Antibody variants against a MmcQ/YjbR family DNA-binding protein

Target, a MmcQ/YjbR family protein from Microbacteriaceae: MTQPSFALNSYEGLDACLLSYGRAEASYPFGPGARVYKVVGKMFALIGEPEREDETLSLTLKGPVLQNELLVRDFAAIRPGYHMNKQHWITITIDGSVADSLLEELIAESYELVFRPLPRAVRDAHES

Starting antibody Fv: VH: QVQLQESGPGLVKPSQTLSLTCSFSGFSLSLQKYSIGWIRQPSGKGLEWLAYIRYFGSTEYNPSLKSRLTISKDTSKNQVSLKITSVTAADTAVYFCARLLLLIFDYWGQGTLVTVSS VL: DIQMTQSTSSLSASVGDRVTITCRASQRIGNALAWYQQKPGKAVKLLIYYTNNLQSGVPSRFSGSGSGTDYTLTISSLQQEDFATYFCQQSYNSVLTFGQGTKLEIK

The two are predicted to dock like this:
């Protein structure tokens, strides 16, 4: 009833949730294995897709610096983001240890941090 | 430093709308990216989460009460408000506001008692 | 909804005792468990978040542990100021729920 609308500890649920954000688009700018989600050309999320059967799905998100430091310190499944500004990005291993409600919170925040600072003209351009 | 203070009517008659305000200082929702939530406690009973509002405006509600709850914020006044419609005696409780980070309430107000009685 | 049960509603102890307060979830909640302290007339205080992380400013005699459905708060050597009511809280799903509380009283 009050659970997230998506099962976020799964690939299908993460992909559906991330694409539900306004003007979100997915692509593979780094080749297979890293599915990048952008709003108006700016990345707000990345799914690390398993290449082998024994690999674990991962999610990379933008977050506030102090929050990211606490998350990395306090959660075994969370570490600084790969190939990203390590202060502003984290990578989460999607192994069930981070609850869906916290994942939903972190995704919403990543989107807002990327979309909100865009110029008003850019933010408003999609609709006449 | 961090302070939260609840204000409310004290006494409300059944079927009326209960309005509560949380005034806070020592932090800013927009600059420090915190959320504010409301929790209540009937006399001698446990704590019940009601709602929270995120710094960017999105809201979450306890589903058992969702149809009667509205949470809103006024960032310029450092205030968050909660309304509960159609109150009954079951809504008699001490009401707390609290700062929320990563789904944990790290600082709480002192609480304000609201009694629903005819 | 995930129900949080604190089976002991009141516990008597003396200063210097080692005290353990328990909390049980109605399903597995991983590490999504916090502990709070409530004293009459005082604001509620966060003690432990995500099972075993001590909040800044909380004395080191407080510690948390648990997994699956069973969680504990431990006070290694009870002090006079620790007599209070203690609540657990889960944040595993979107409905945040609390235990009923355990009142720790002077023996």
């Amino acid at each position: 009833m009050t659970q997230p609308s998506f099962a976020l500890n799964s690939y299908e649920g993460l992909d559906a949730c991330l694409l539900s954000y306004g003007r979100a688009e997915a692509s593979y700018p780094f080749g297979p294995g890293a599915r990048v989600y952008k709003v108006v050309g700016k990345m707000f999320a990345l799914i690390g897709e398993p290449e082998r059967e024994d690999e674990t799905l991962s999610l990379t998100l933008k977050g506030p610096v102090l929050q990211n430091e606490l998350l990395v310190r306090d959660f075994a499944a969370i570490r600084p983001g790969y190939h990203m500004n390590k202060q502003h990005w984290i990578t989460i291993t999607i192994d069930g240890s981070v609850a869906d409600s916290l994942l939903e919170e972190l995704i919403a925040e990543s989107y807002e941090l990327v979309f909100r600072p865009l110029p008003r003209a850019v933010r408003d351009a999609h609709e006449s | 430093q961090v302070q939260l203070q609840e204000s409310g009517p004290g006494l409300v008659k059944p079927s009326q709308t209960l309005s509560l305000t949380c005034s806070f200082s020592g932090f800013s929702l927009s600059l420090q990216k915190y959320s504010i939530g409301w929790i209540r406690q009937p006399s001698g009973k446990g704590l019940e989460w009601l709602a929270y509002i995120r710094y960017f405006g999105s809201t979450e509600y306890n589903p058992s009460l969702k149809s009667r709850l509205t949470i809103s914020k006024d960032t310029s006044k450092n205030q968050v408000s909660l309304k509960i419609t159609s109150v009954t005696a079951a809504d008699t409780a001490v009401y707390f506001c609290a700062r929320l980070l990563l789904l944990i309430f790290d600082y709480w107000g002192q609480g304000t008692l609201v009694t629903v009685s005819s | 909804d995930i129900q949080m049960t604190q089976s002991t509603s009141s516990l008597s102890a003396s200063v210097g005792d080692r005290v353990t307060i328990t909390c049980r979830a109605s399903q597995r909640i991983g590490n999504a468990l916090a502990w709070y302290q409530q004293k009459p007339g005082k604001a509620v205080k966060l003690l432990i978040y995500y099972t075993n992380n001590l909040q800044s400013g909380v004395p080191s005699r407080f510690s948390g542990s648990g997994s699956g459905t069973d969680y504990t708060l431990t006070i290694s050597s009870l002090q006079q100021e620790d007599f209070a009511t203690y609540f657990c809280q889960q944040s595993y799903n979107s409905v945040l729920t609390f235990g009923q509380g355990t009142k720790l009283e002077i023996k």

The target site is mostly helical. One stretch runs from Gln67 to Asp74 and another from Ser101 to Arg116, with Pro64, Phe75, Ser97 and Ala99 in adjoining loops. Numbering is sequential along each chain shown.

The structures are modeled, so read every effect on binding as a prediction rather than a measurement. Each trial changes the reference, the best design so far, and is compared with it.

Trial 1. Problem: What do heavy-chain Y55P + L102F and light-chain S94R do together? Solution: The variant scores below the starting design. Neither can be placed reliably on the target, so contacts offer no explanation, and no single change can be blamed.

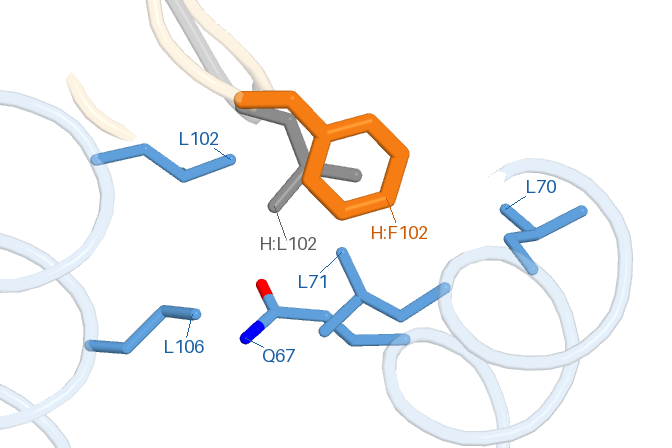
Heavy-chain L102F, with the old side chain gray, the new one orange, and target Gln67, Leu70, Leu71, Leu102 and Leu106 blue. These views use one predicted model apiece and draw its polar contacts as dashes; the discussion ignores those that don't recur across predictions.

Trial 2. Problem: How does heavy-chain L101H + light-chain S94D fare? Solution: Predicted binding is weaker. Both third loops become more polar, but without a dependable model of either complex, the cause is unknown.

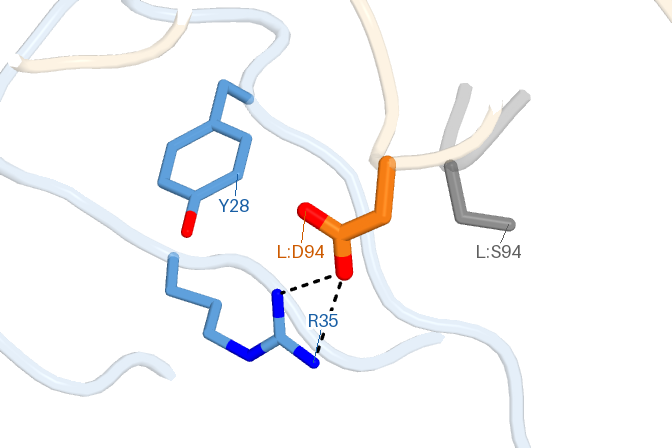
Light-chain S94D with target Tyr28 and Arg35, the old binder overlaid on the new pose.

Trial 3. Problem: What follows from heavy-chain R54D? Solution: This variant is expected to be a weaker binder, so the start remains the reference. The change reverses a charge in CDR-H2, but both poses are too uncertain to identify a partner.

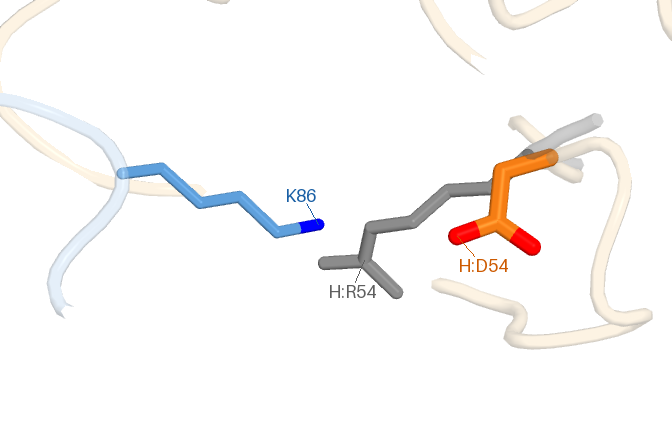
Heavy-chain R54D with target Lys86, the old binder overlaid on the new pose.

Trial 4. Problem: What does light-chain N31Q do in CDR-L1? Solution: It scores far above the start and becomes the reference. Glutamine reaches one carbon farther than asparagine, yet it makes no consistent contact with the target, leaving the gain unexplained.

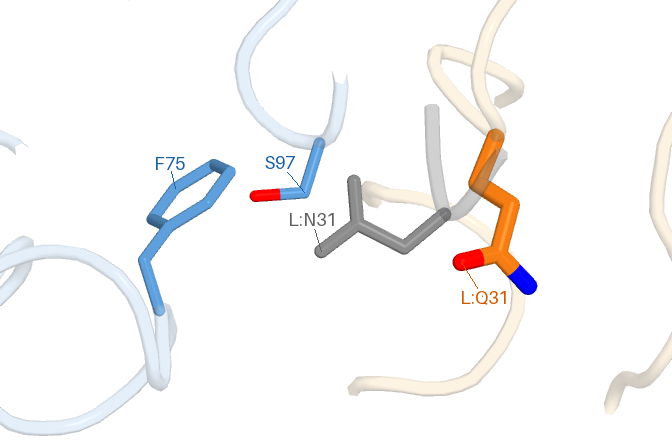
Light-chain N31Q with target Phe75 and Ser97.

Trial 5. Problem: How does heavy-chain S30E combine with light-chain Q31N + N93S? Solution: Predicted binding is stronger, and all three changes are kept, including the return to Asn31. Heavy-chain Ser30 has no regular partner, whereas Glu30 forms a salt bridge with target Arg116. Light-chain Asn31 grazes target Phe75 and Ser97, and Ser93, like the asparagine before it, only brushes target Ser101. Elsewhere, heavy-chain Leu101 settles against target Gln67, while light-chain Tyr92 loses a backbone hydrogen bond to Ser101. The charge pair may help, but its contribution is not isolated.

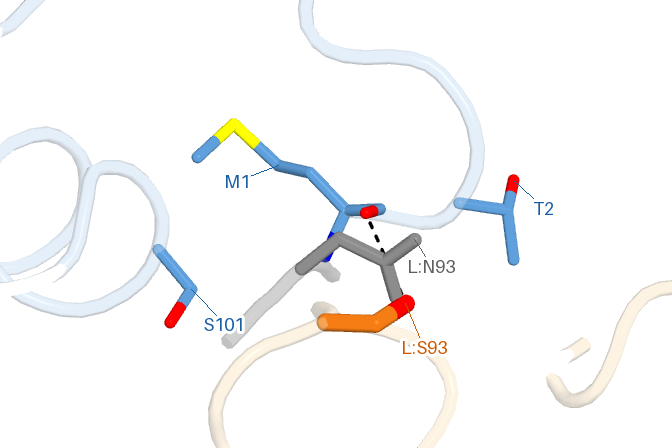
Light-chain N93S with target Met1, Thr2 and Ser101.

Trial 6. Problem: What is the effect of heavy-chain F56H + light-chain Y50F? Solution: The pair scores far below the reference. Beforehand, heavy-chain Phe56 lies against target Ala108, Glu109, Glu112 and Arg116, and light-chain Tyr50 against target Phe75. Afterward, the antibody has no reliable placement. Either the more polar ring or the missing hydroxyl could contribute.

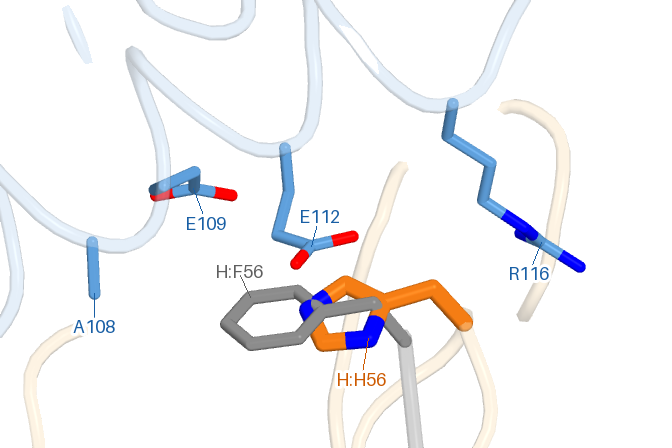
Heavy-chain F56H with target Ala108, Glu109, Glu112 and Arg116.

Trial 7. Problem: How does heavy-chain Y55W compare? Solution: It is expected to be a stronger binder and is carried forward. Tyr55 hydrogen-bonds to target Glu109 and rests against it. Trp55 keeps that bond while packing against target Glu112, Leu113 and Arg116, and heavy-chain Phe56 gains a backbone hydrogen bond to Arg116. The larger ring probably helps by covering more of the helix while still offering a hydrogen-bond donor.

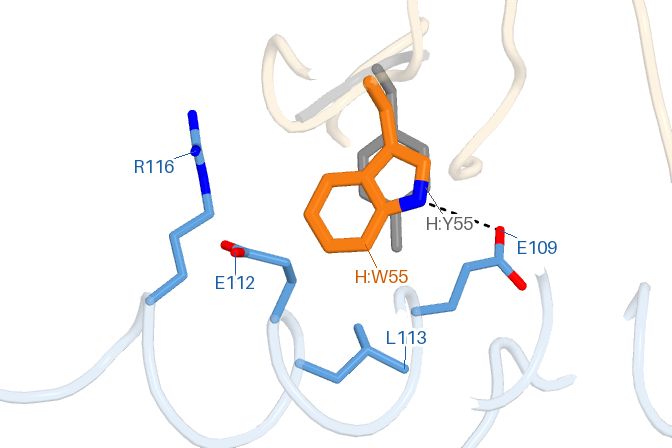
Heavy-chain Y55W with target Glu109, Glu112, Leu113 and Arg116.

Trial 8. Problem: What happens with heavy-chain L102Y in CDR-H3? Solution: Predicted binding is about the same, and leucine stays. It nestles against target Gln67, Leu71 and Leu102, whereas tyrosine meets target Leu71 and Phe75 and hydrogen-bonds to Asp74. Among other shifts, heavy-chain Glu60 approaches the like-charged target Glu105, and light-chain Asn53 leaves Asp74. Gains and losses may cancel.

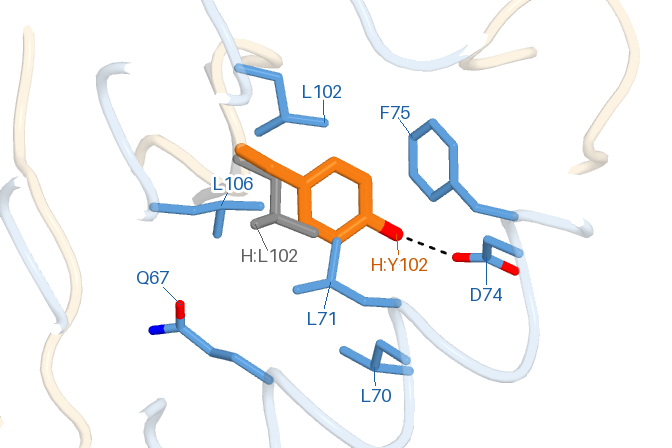
Heavy-chain L102Y with target residues including Gln67, Leu71, Asp74, Phe75 and Leu102.

Trial 9. Problem: What does heavy-chain F56H do alone? Solution: It scores about level with the reference and is not kept. His56 retains packing with target Glu112 and the backbone bond to Arg116, but gives up packing with Ala108, Glu109 and Arg116. Heavy-chain Arg54 gains packing with target Glu105. This tolerance suggests that light-chain Y50F contributes to the loss in trial 6, although heavy-chain Trp55, absent there, could be cushioning the change here.

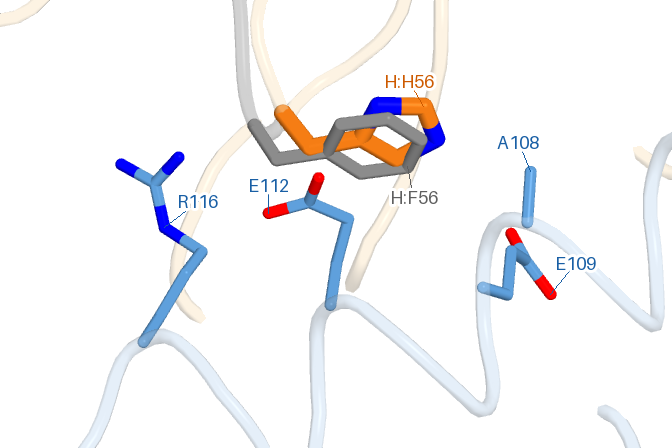
Heavy-chain F56H with target Ala108, Glu109, Glu112 and Arg116.

Trial 10. Problem: Where does heavy-chain K33N + light-chain A32S rank? Solution: It scores above the reference and replaces it. Heavy-chain Lys33 contacts target Pro64 and Leu113, while Asn33 keeps only Pro64. Light-chain Ser32 brushes target Ala99, where alanine has no consistent partner. Packing against target Glu109 passes from heavy-chain Phe56 to Trp55, and Phe56 loses its backbone bond to target Arg116. These mixed shifts do not clearly explain the gain or single out either change.

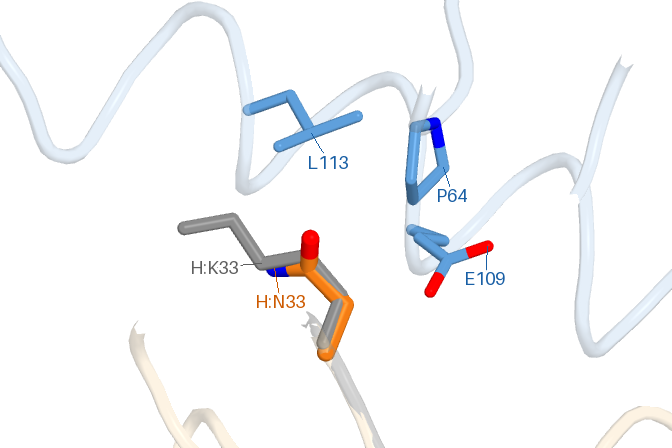
Heavy-chain K33N with target Pro64, Glu109 and Leu113.

Trial 11. Problem: What comes of heavy-chain N33Q + W55M? Solution: Predicted binding is far weaker. Gln33 keeps contact with target Pro64, packs against Gln67 and hydrogen-bonds to its backbone. Met55, however, holds none of tryptophan's contacts with target Glu109, Glu112, Leu113 and Arg116, and the salt bridge from heavy-chain Glu30 also disappears. Losing the broad ring and its donor is the likelier cause, though neither change is tested alone.

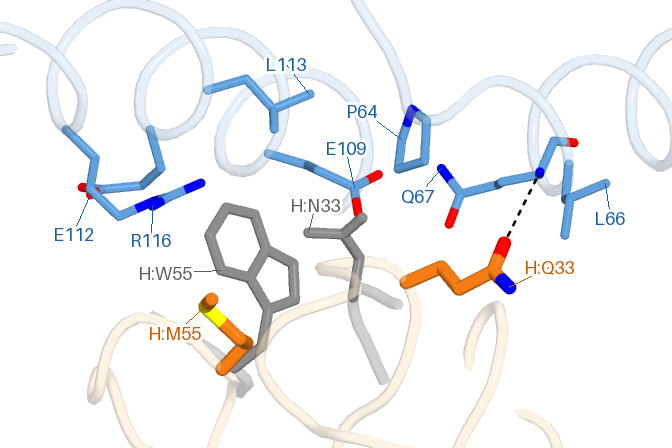
Heavy-chain N33Q + W55M with target residues including Pro64, Gln67, Glu109, Glu112, Leu113 and Arg116.

Trial 12. Problem: How does light-chain Y50V fare in CDR-L2? Solution: The variant is expected to be a weaker binder. Tyr50 spans target Phe75 and Leu102, while valine reaches only Phe75. A short, branched side chain seems too small to cover this hydrophobic patch.

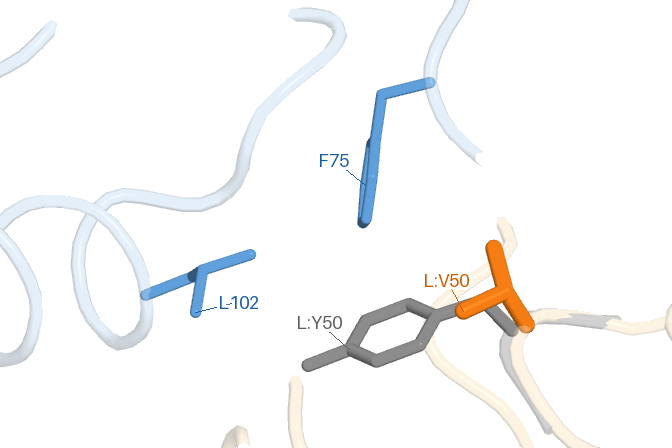
Light-chain Y50V with target Phe75 and Leu102.

Trial 13. Problem: What is the effect of light-chain N53R? Solution: Predicted binding is essentially unchanged, and Asn53 stays. Both residues rest against target Asp74, but arginine adds a salt bridge to it and hydrogen bonds to the backbone of target Arg73 and Asp74. Meanwhile, light-chain Tyr49 loses its own bond and packing with Asp74, so the new interactions may merely replace existing ones.

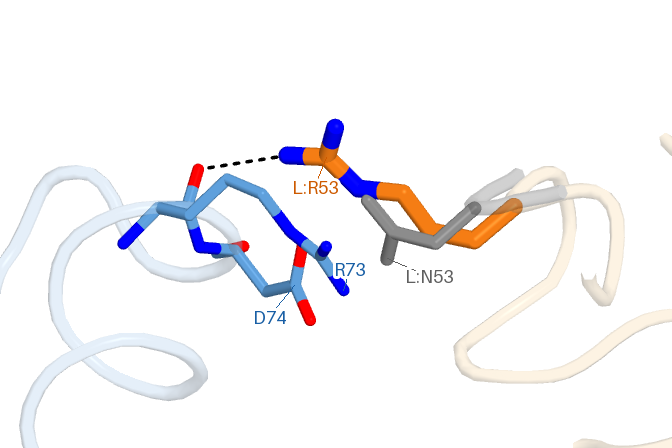
Light-chain N53R with target Arg73 and Asp74.

Trial 14. Problem: What does heavy-chain L103H do in CDR-H3? Solution: It scores far below the reference. Leu103 sits against target Ser101 and Glu105, which histidine only skims. Hydrogen bonds from heavy-chain Tyr52 to target Glu105 and from light-chain Tyr49 to target Asp74 vanish, as does packing between heavy-chain Leu102 and target Leu102. Although heavy-chain Phe56 gains contacts, the flat, polar ring appears to disturb the fit of both chains.

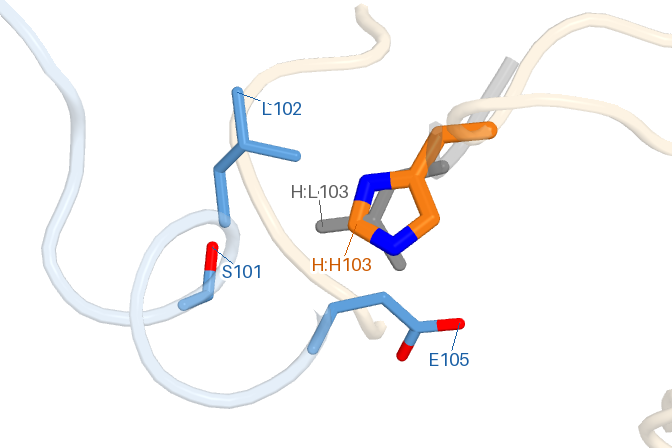
Heavy-chain L103H with target Ser101, Leu102 and Glu105.

The best design overall comes from trial 10, and its predicted binding is far stronger than the start's. It carries heavy-chain S30E + K33N + Y55W and light-chain A32S + N93S, and its interface is modeled with confidence.

Final design: VH: QVQLQESGPGLVKPSQTLSLTCSFSGFSLELQNYSIGWIRQPSGKGLEWLAYIRWFGSTEYNPSLKSRLTISKDTSKNQVSLKITSVTAADTAVYFCARLLLLIFDYWGQGTLVTVSS VL: DIQMTQSTSSLSASVGDRVTITCRASQRIGNSLAWYQQKPGKAVKLLIYYTNNLQSGVPSRFSGSGSGTDYTLTISSLQQEDFATYFCQQSYSSVLTFGQGTKLEIK

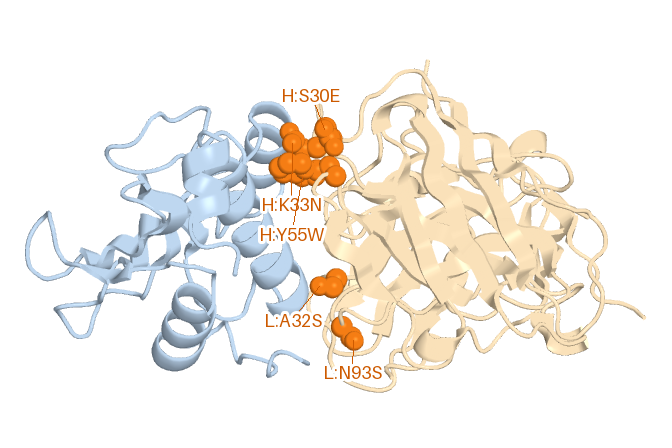
The whole final complex, with the target pale blue, the binder pale orange and side chains that differ from the start as orange spheres.

Along the target helix from Ser101 to Arg116, the predictions favor broad packing and complementary charges from the heavy chain. Position 55 does best with a large aromatic donor, tryptophan, and position 103 with aliphatic leucine. Heavy-chain Glu30 pairs with target Arg116, while heavy-chain Arg54 and Tyr52 give target Glu105 a salt bridge and a hydrogen bond. Heavy-chain Asn33 rests on target Pro64, though, like Glu30, it is favored only as part of a combination.

On the light chain, the predictions favor Tyr50 across target Phe75 and Leu102. Light-chain Tyr49 hydrogen-bonds to target Arg73 and Asp74, and light-chain Ser91 and Tyr92 make backbone bonds to target Ser101.

The predictions tolerate heavy-chain His56 or Tyr102 and light-chain Arg53 without clear benefit, so an added polar bond need not improve a design. They argue against heavy-chain Asp54 or His103, light-chain Val50 and, less directly, heavy-chain Met55 and light-chain Phe50.